An arginine on one helix, with valines close by, marks the site on this target, a glutamine amidotransferase type-2 domain-containing protein from Curtobacterium sp. Leaf261. The binder is a nanobody, and both chains are numbered sequentially, without antibody conventions. Every structure and effect described here is a model's prediction, untested by experiment.

Target sequence: MDAHGSPARTTLAAHMNAMRQPRLDTDCTGRITVVADGSSAGTDERRAVLVDLGHAFVTTDDAELVAHLVERALAVDQDFVAAVRVAMVQLAGARPFVVLDAESGRLLLAEPAAWSGGVVRELTA

Starting nanobody: EVQLLESGGGLVQPGGSLRLSCAASGRTSRIQRMAWFRQAPGKERELVSEIVLGGFTNYADSVKGRFTISRDNSKNTLYLQMNSLKPEDTAVYYCNALDITSLGVNSYWGQGTLVTVSS

This is the structural model for those sequences.
Amino acid sequence: MDAHGSPARTTLAAHMNAMRQPRLDTDCTGRITVVADGSSAGTDERRAVLVDLGHAFVTTDDAELVAHLVERALAVDQDFVAAVRVAMVQLAGARPFVVLDAESGRLLLAEPAAWSGGVVRELTA
Amino acid sequence: EVQLLESGGGLVQPGGSLRLSCAASGRTSRIQRMAWFRQAPGKERELVSEIVLGGFTNYADSVKGRFTISRDNSKNTLYLQMNSLKPEDTAVYYCNALDITSLGVNSYWGQGTLVTVSS
Repeated sequence: MDAHGSPARTTLAAHMNAMRQPRLDTDCTGRITVVADGSSAGTDERRAVLVDLGHAFVTTDDAELVAHLVERALAVDQDFVAAVRVAMVQLAGARPFVVLDAESGRLLLAEPAAWSGGVVRELTA
Repeated sequence: EVQLLESGGGLVQPGGSLRLSCAASGRTSRIQRMAWFRQAPGKERELVSEIVLGGFTNYADSVKGRFTISRDNSKNTLYLQMNSLKPEDTAVYYCNALDITSLGVNSYWGQGTLVTVSS
């Protein structure tokens, strides 16, 4: 923890500690950071489609896939919360993930659910 | 709001095929995901297949290679081609759509269509 843990960073650490194998990855631009459990095989069809659209991947982490899905959604609609919801519904059945927007400093928790699409909530101190 | 209407269910012998359709109407422009779920008697409703905007698809392990999901965006219609049907595929099949608004994610369901696989 830095000398002054920000509320968002402290909250992020708490959710990371509840994860089995948390990974932290960014999108192509560096704006979007995602924390999520797990690492898919490098054969996920969504990664291949994103690579064809110009996204670059350096890991097999699920967090990296999510970061690029949010980046793509932001390219369509600049609303950060809406973009996280789009990524969340594309990952129905996935584990929860946390998203940080470096531009606004907002930190969102996404809890995907196949039945309902899931819930996004903002994390605070 | 979105209305969903399923059709195409029926009685079929093992090894047979059926094609399910789900016509979407109403405010369909914000639909981000469509899916097929099924519920067998005495069991929980389970995801069978899904398709998201951009064409990504996913399938339950039990149906991979036998079922194909597709969407005709010009007709706002979701399809499920079911081949090599087995008795364990017997269930009510439900169409689902998720849209996204400023207030959150909304989930819409059709009435269901019955598929019976029996000799």

Each round mutates the reference, the best design so far, which is initially the starting nanobody.

What comes of R to K at position 30, a CDR1 residue with no steady hold on the target? The mutation is computed to be favorable, and K30 enters the reference. The lysine makes no steady contact either, while binder F37 leaves target W115 and binder S102 loses its backbone hydrogen bond to target R85. The contacts do not explain the gain.

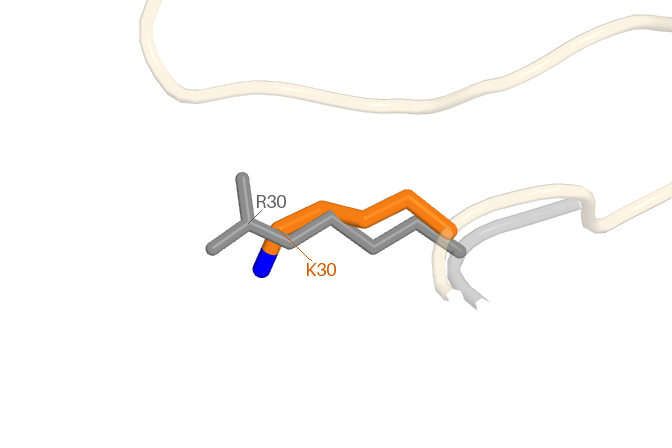
R to K at position 30, with the old side chain gray and the new one orange; target residues, blue in these close-ups, are too distant to appear. Throughout, dashed lines are the polar contacts of just the one model drawn; the text follows the consensus of the predictions, so the two can differ.

How does S to H at position 107 fare, given that this CDR3 serine hydrogen-bonds to the backbone of target W115 and rests against S116? It is computed to be strongly unfavorable. No reliable binding arrangement emerges, perhaps because a ring cannot fit where the small hydroxyl reaches the backbone.

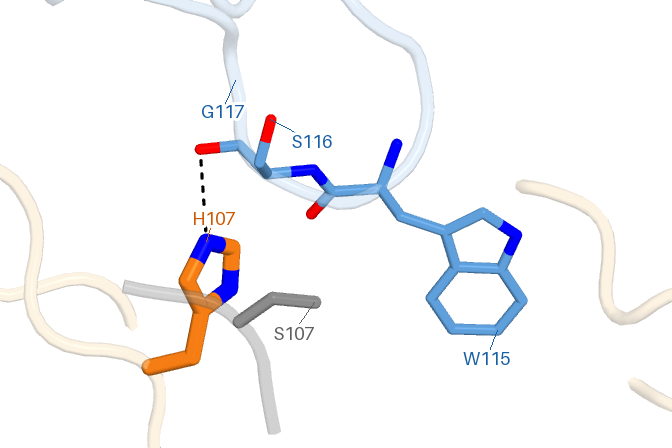
S to H at position 107, with target W115, S116 and G117.

And G to K at position 54, a CDR2 glycine without steady target contact? This is computed to be highly unfavorable, leaving the nanobody's placement uncertain. The loop may need glycine's flexibility, or the added charge may repel nearby target R72.

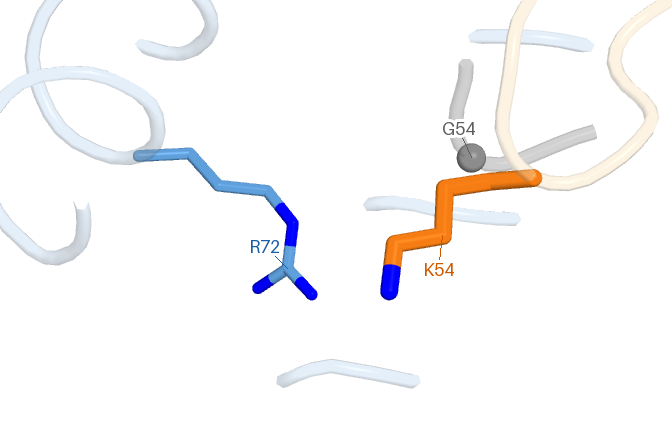
G to K at position 54, with target R72.

What if R to F at position 33 is paired with V to H at position 52? The CDR1 arginine lies against target V89 and hydrogen-bonds to the backbone of A114, while the CDR2 valine touches target Q90. Together the mutations are computed to be very unfavorable. The complex cannot be modelled with confidence, and this round cannot apportion the loss.

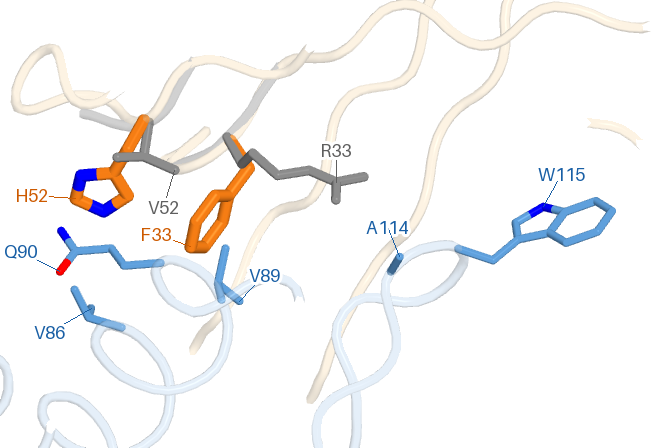
R to F at position 33 and V to H at position 52, overlaid on the reference pose, with target V86, V89, Q90, A114 and W115.

What does R to F at position 33 do alone, replacing the same partner of target V89 and A114? It too is computed to be strongly unfavorable, with no dependable pose. It suffices for a large loss, so the histidine's effect stays unknown. A rigid ring probably cannot substitute for a long chain with a polar tip.

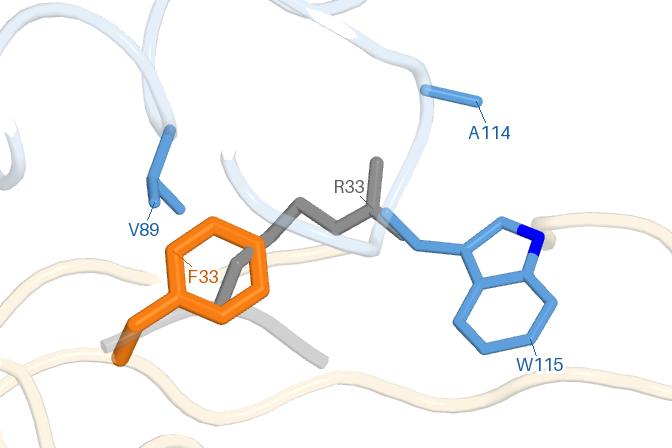
R to F at position 33, with target V89, A114 and W115.

How about L to Y at position 53 with S to G at position 107? The CDR2 leucine only grazes target Q90, and the serine engages target W115 and S116. The combination is computed to be sharply unfavorable, and its docking is unresolved. Tyrosine's bulk or the missing hydroxyl could be responsible, but neither mutation is isolated.

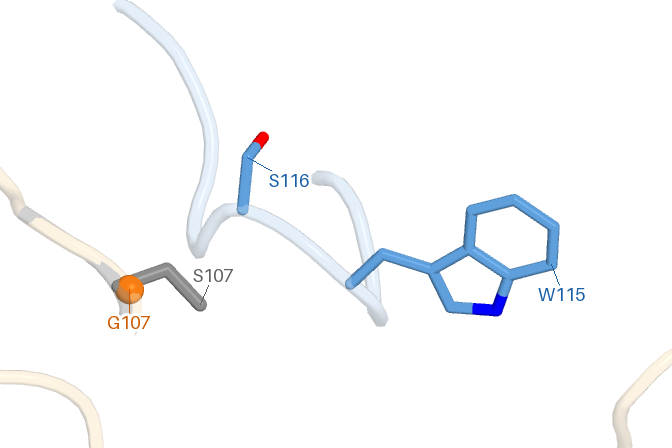
S to G at position 107, with target W115 and S116.

Does L to I at position 53 alter that glancing contact with target Q90? The mutation is computed to be about neutral, and leucine stays. Isoleucine brushes Q90 just as lightly, and binder F37 regains target W115. So loose a contact probably cannot distinguish the isomers.

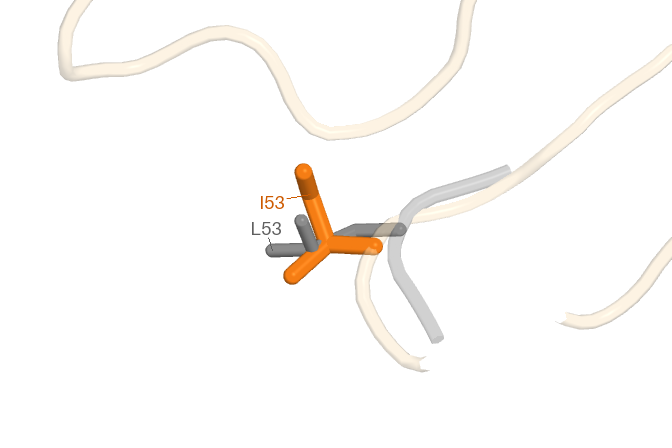
L to I at position 53, with no target residue near enough to draw.

What happens with R to M at position 33, where arginine meets target V89 and A114? The result is computed to be very unfavorable, with no trustworthy pose. Methionine is long and flexible but, like phenylalanine, lacks arginine's charge and hydrogen-bond donors, which suggests that the polar tip matters in this reference.

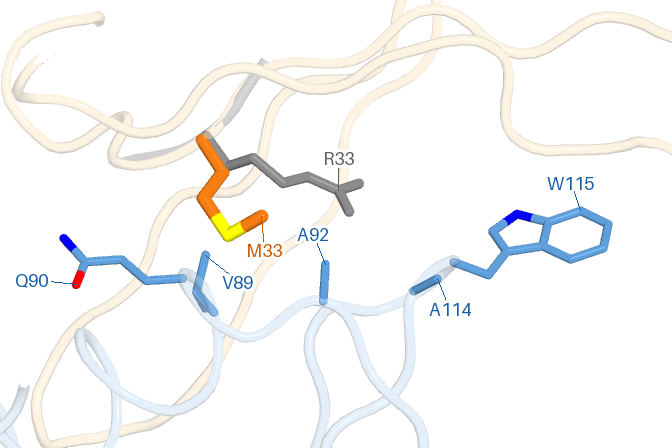
R to M at position 33, overlaid on the reference pose, with target V89, Q90, A92, A114 and W115.

Where does I to L at position 100 lead, when this CDR3 isoleucine nestles against target R85, V86 and V89? The swap is computed to be unfavorable, and the binding arrangement becomes uncertain. Both residues are equally large and hydrophobic, so isoleucine's branch near the backbone probably matters.

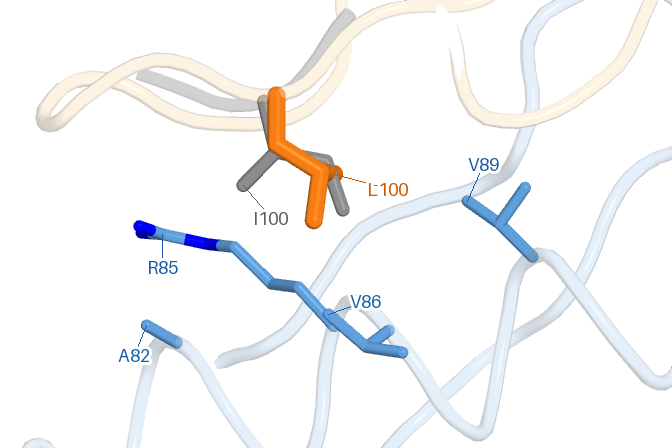
I to L at position 100, with target A82, R85, V86 and V89.

What of F to Y at position 56, the CDR2 ring lying on target R46, V49 and L69? The effect is computed to be roughly neutral, so phenylalanine remains. Tyrosine keeps only R46. Elsewhere, binder F37 and S102 recover their contacts with target W115 and R85, while binder V105 leaves target G117. These changes may offset one another.

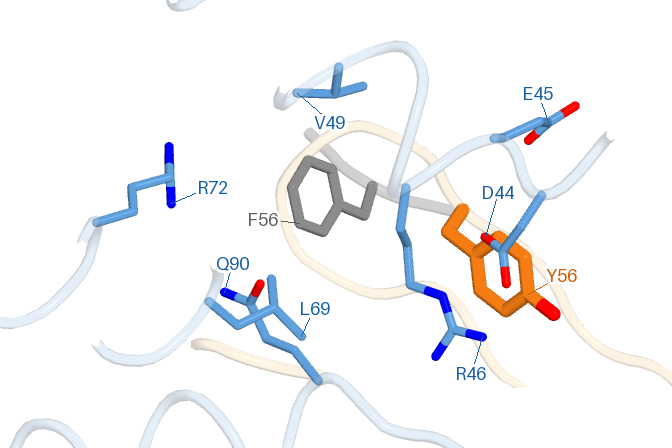
F to Y at position 56, with target residues including R46, V49, L69, R72 and Q90.

How do G to V at position 55 and G to D at position 104 fare together? The first glycine, in CDR2, has no steady contact, and the second, in CDR3, skims target R85. The pair is computed to be favorable, and both join K30 in the reference. Binder V55 now leans on target V49, while binder D104 still only skims R85. The pose shifts, bringing binder L53 onto target A73 and V76 and binder F37 back onto target W115. Binder R33 loses its hydrogen bond to target A114, and binder L98 and I100 leave target G117 and V89, respectively. Fuller hydrophobic packing by CDR2 may explain the gain, though neither mutation can be credited alone.

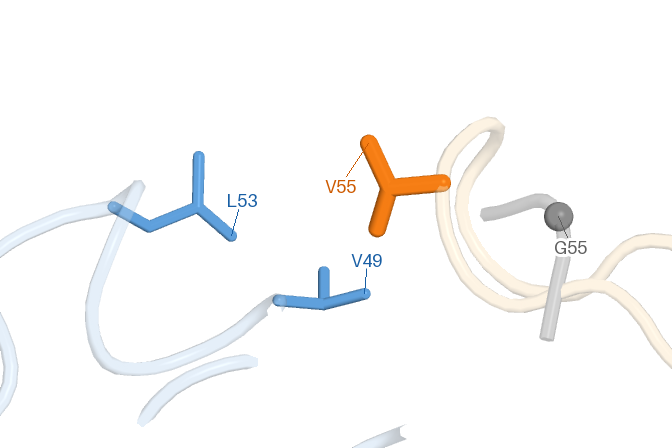
G to V at position 55, with target V49 and L53.

In this pose, where the isoleucine touches target R85 and V86, what does I to L at position 100 do? Again it is computed to be unfavorable. Leucine keeps both contacts, but binder L98 loses target V89, and binder S102 trades its backbone hydrogen bond to target R85 for a hydrogen bond to D79. The different branching seems to unsettle the surrounding loop.

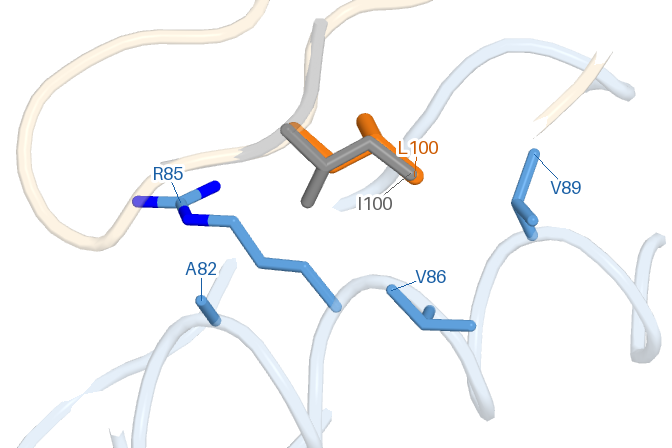
I to L at position 100 in the shifted pose, with target A82, R85, V86 and V89.

What follows from V to Y at position 55 with F to W at position 56? The valine touches target V49, and the phenylalanine now sits among target R46, V49, L50, L69, R72 and Q90. This enlargement is computed to be strongly unfavorable, yielding no convincing complex. Crowding is plausible, from either ring or both.

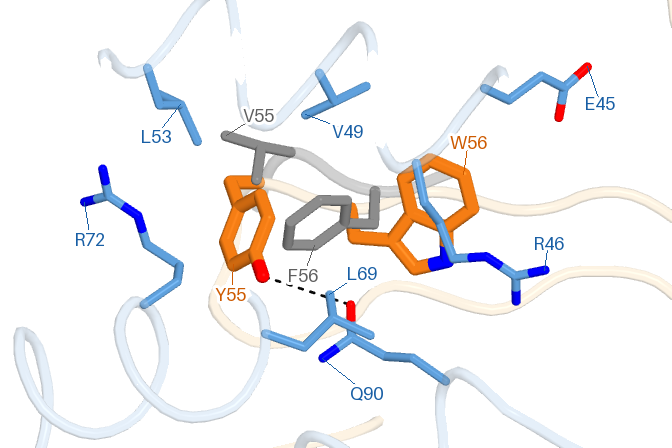
V to Y at position 55 and F to W at position 56, with target residues including R46, V49, L53, L69 and R72.

And V to N at position 105, a CDR3 valine resting on target R85? That is computed to be highly unfavorable, and no pose is well supported. Arginine's stem is hydrocarbon, and valine probably covers it better than a polar amide can.

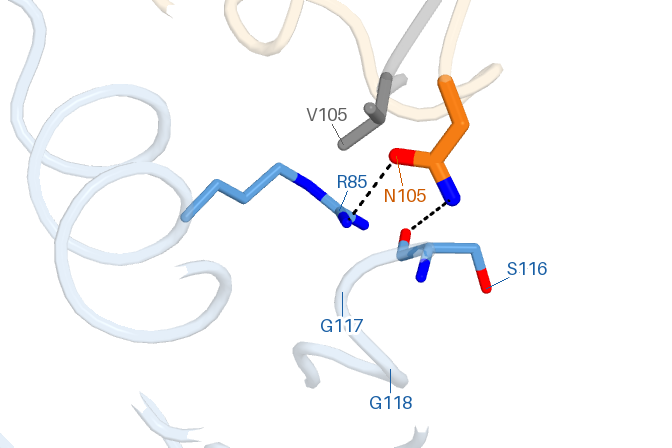
V to N at position 105, with target R85, S116, G117 and G118.

What about F to V at position 56, in the pocket lined by target R46, V49, L50, L69, R72 and Q90? The smaller residue is computed to be very unfavorable, with its placement left in doubt. Since tyrosine was tolerated earlier, the pocket likely needs a ring's reach as well as hydrophobicity.

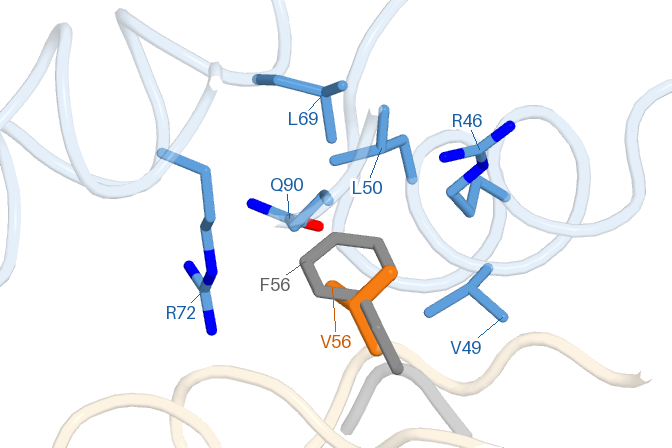
F to V at position 56, with target R46, V49, L50, L69, R72 and Q90.

How does Q to Y at position 32 turn out, where the CDR1 glutamine touches target V86? It is computed to be strongly favorable and enters the reference. Tyrosine keeps V86, spreads onto target V76 and D77, and hydrogen-bonds to D77. A ring with a hydroxyl seems well suited to hydrophobic valines bordered by an acidic loop residue.

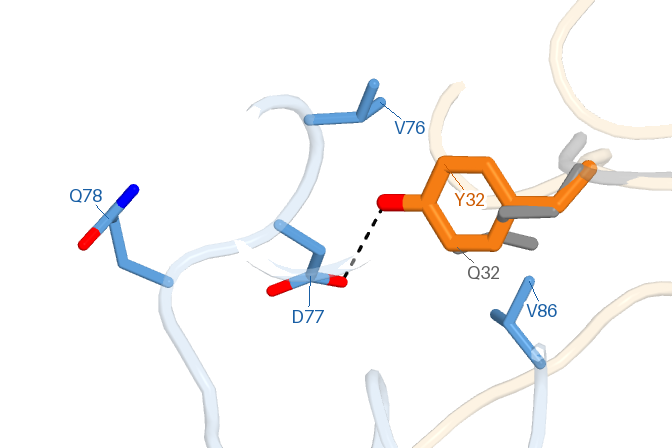
Q to Y at position 32, with target V76, D77, Q78 and V86.

The best design overall carries K30, Y32, V55 and D104. It is computed to be far more favorable than the start, with a confidently modelled interface in which binder K30 now forms a salt bridge with target D77.

Final nanobody: EVQLLESGGGLVQPGGSLRLSCAASGRTSKIYRMAWFRQAPGKERELVSEIVLGVFTNYADSVKGRFTISRDNSKNTLYLQMNSLKPEDTAVYYCNALDITSLDVNSYWGQGTLVTVSS

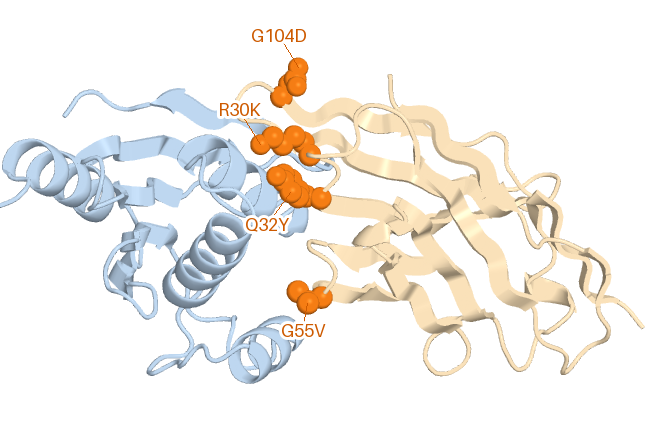
The final complex, with the target pale blue, the binder pale orange and the mutated side chains as orange spheres.

The predictions favor a binder that covers this target's hydrophobic helix faces and meets their charged edges. In CDR2, that means a phenylalanine-sized ring at 56 between target R46, V49 and L69, with aliphatic residues at 52, 53 and 55 against target Q90, V76 and V49, respectively. In CDR1, they favor tyrosine at 32 bridging target V86 and D77, lysine at 30 near D77, and arginine at 33 beside target V89. In CDR3, they favor isoleucine at 100 on target R85, V86 and V89, supported by leucine at 98, while the backbone of binder residues 101 to 103 hydrogen-bonds to R85.

The predictions argue against phenylalanine or methionine at 33, valine at 56, leucine at 100, and enlarging 55 and 56 together. They also disfavor lysine at 54, asparagine at 105 and histidine at 107, so those positions are best left as glycine, valine and serine, even though they lie outside the main contacts of the final model.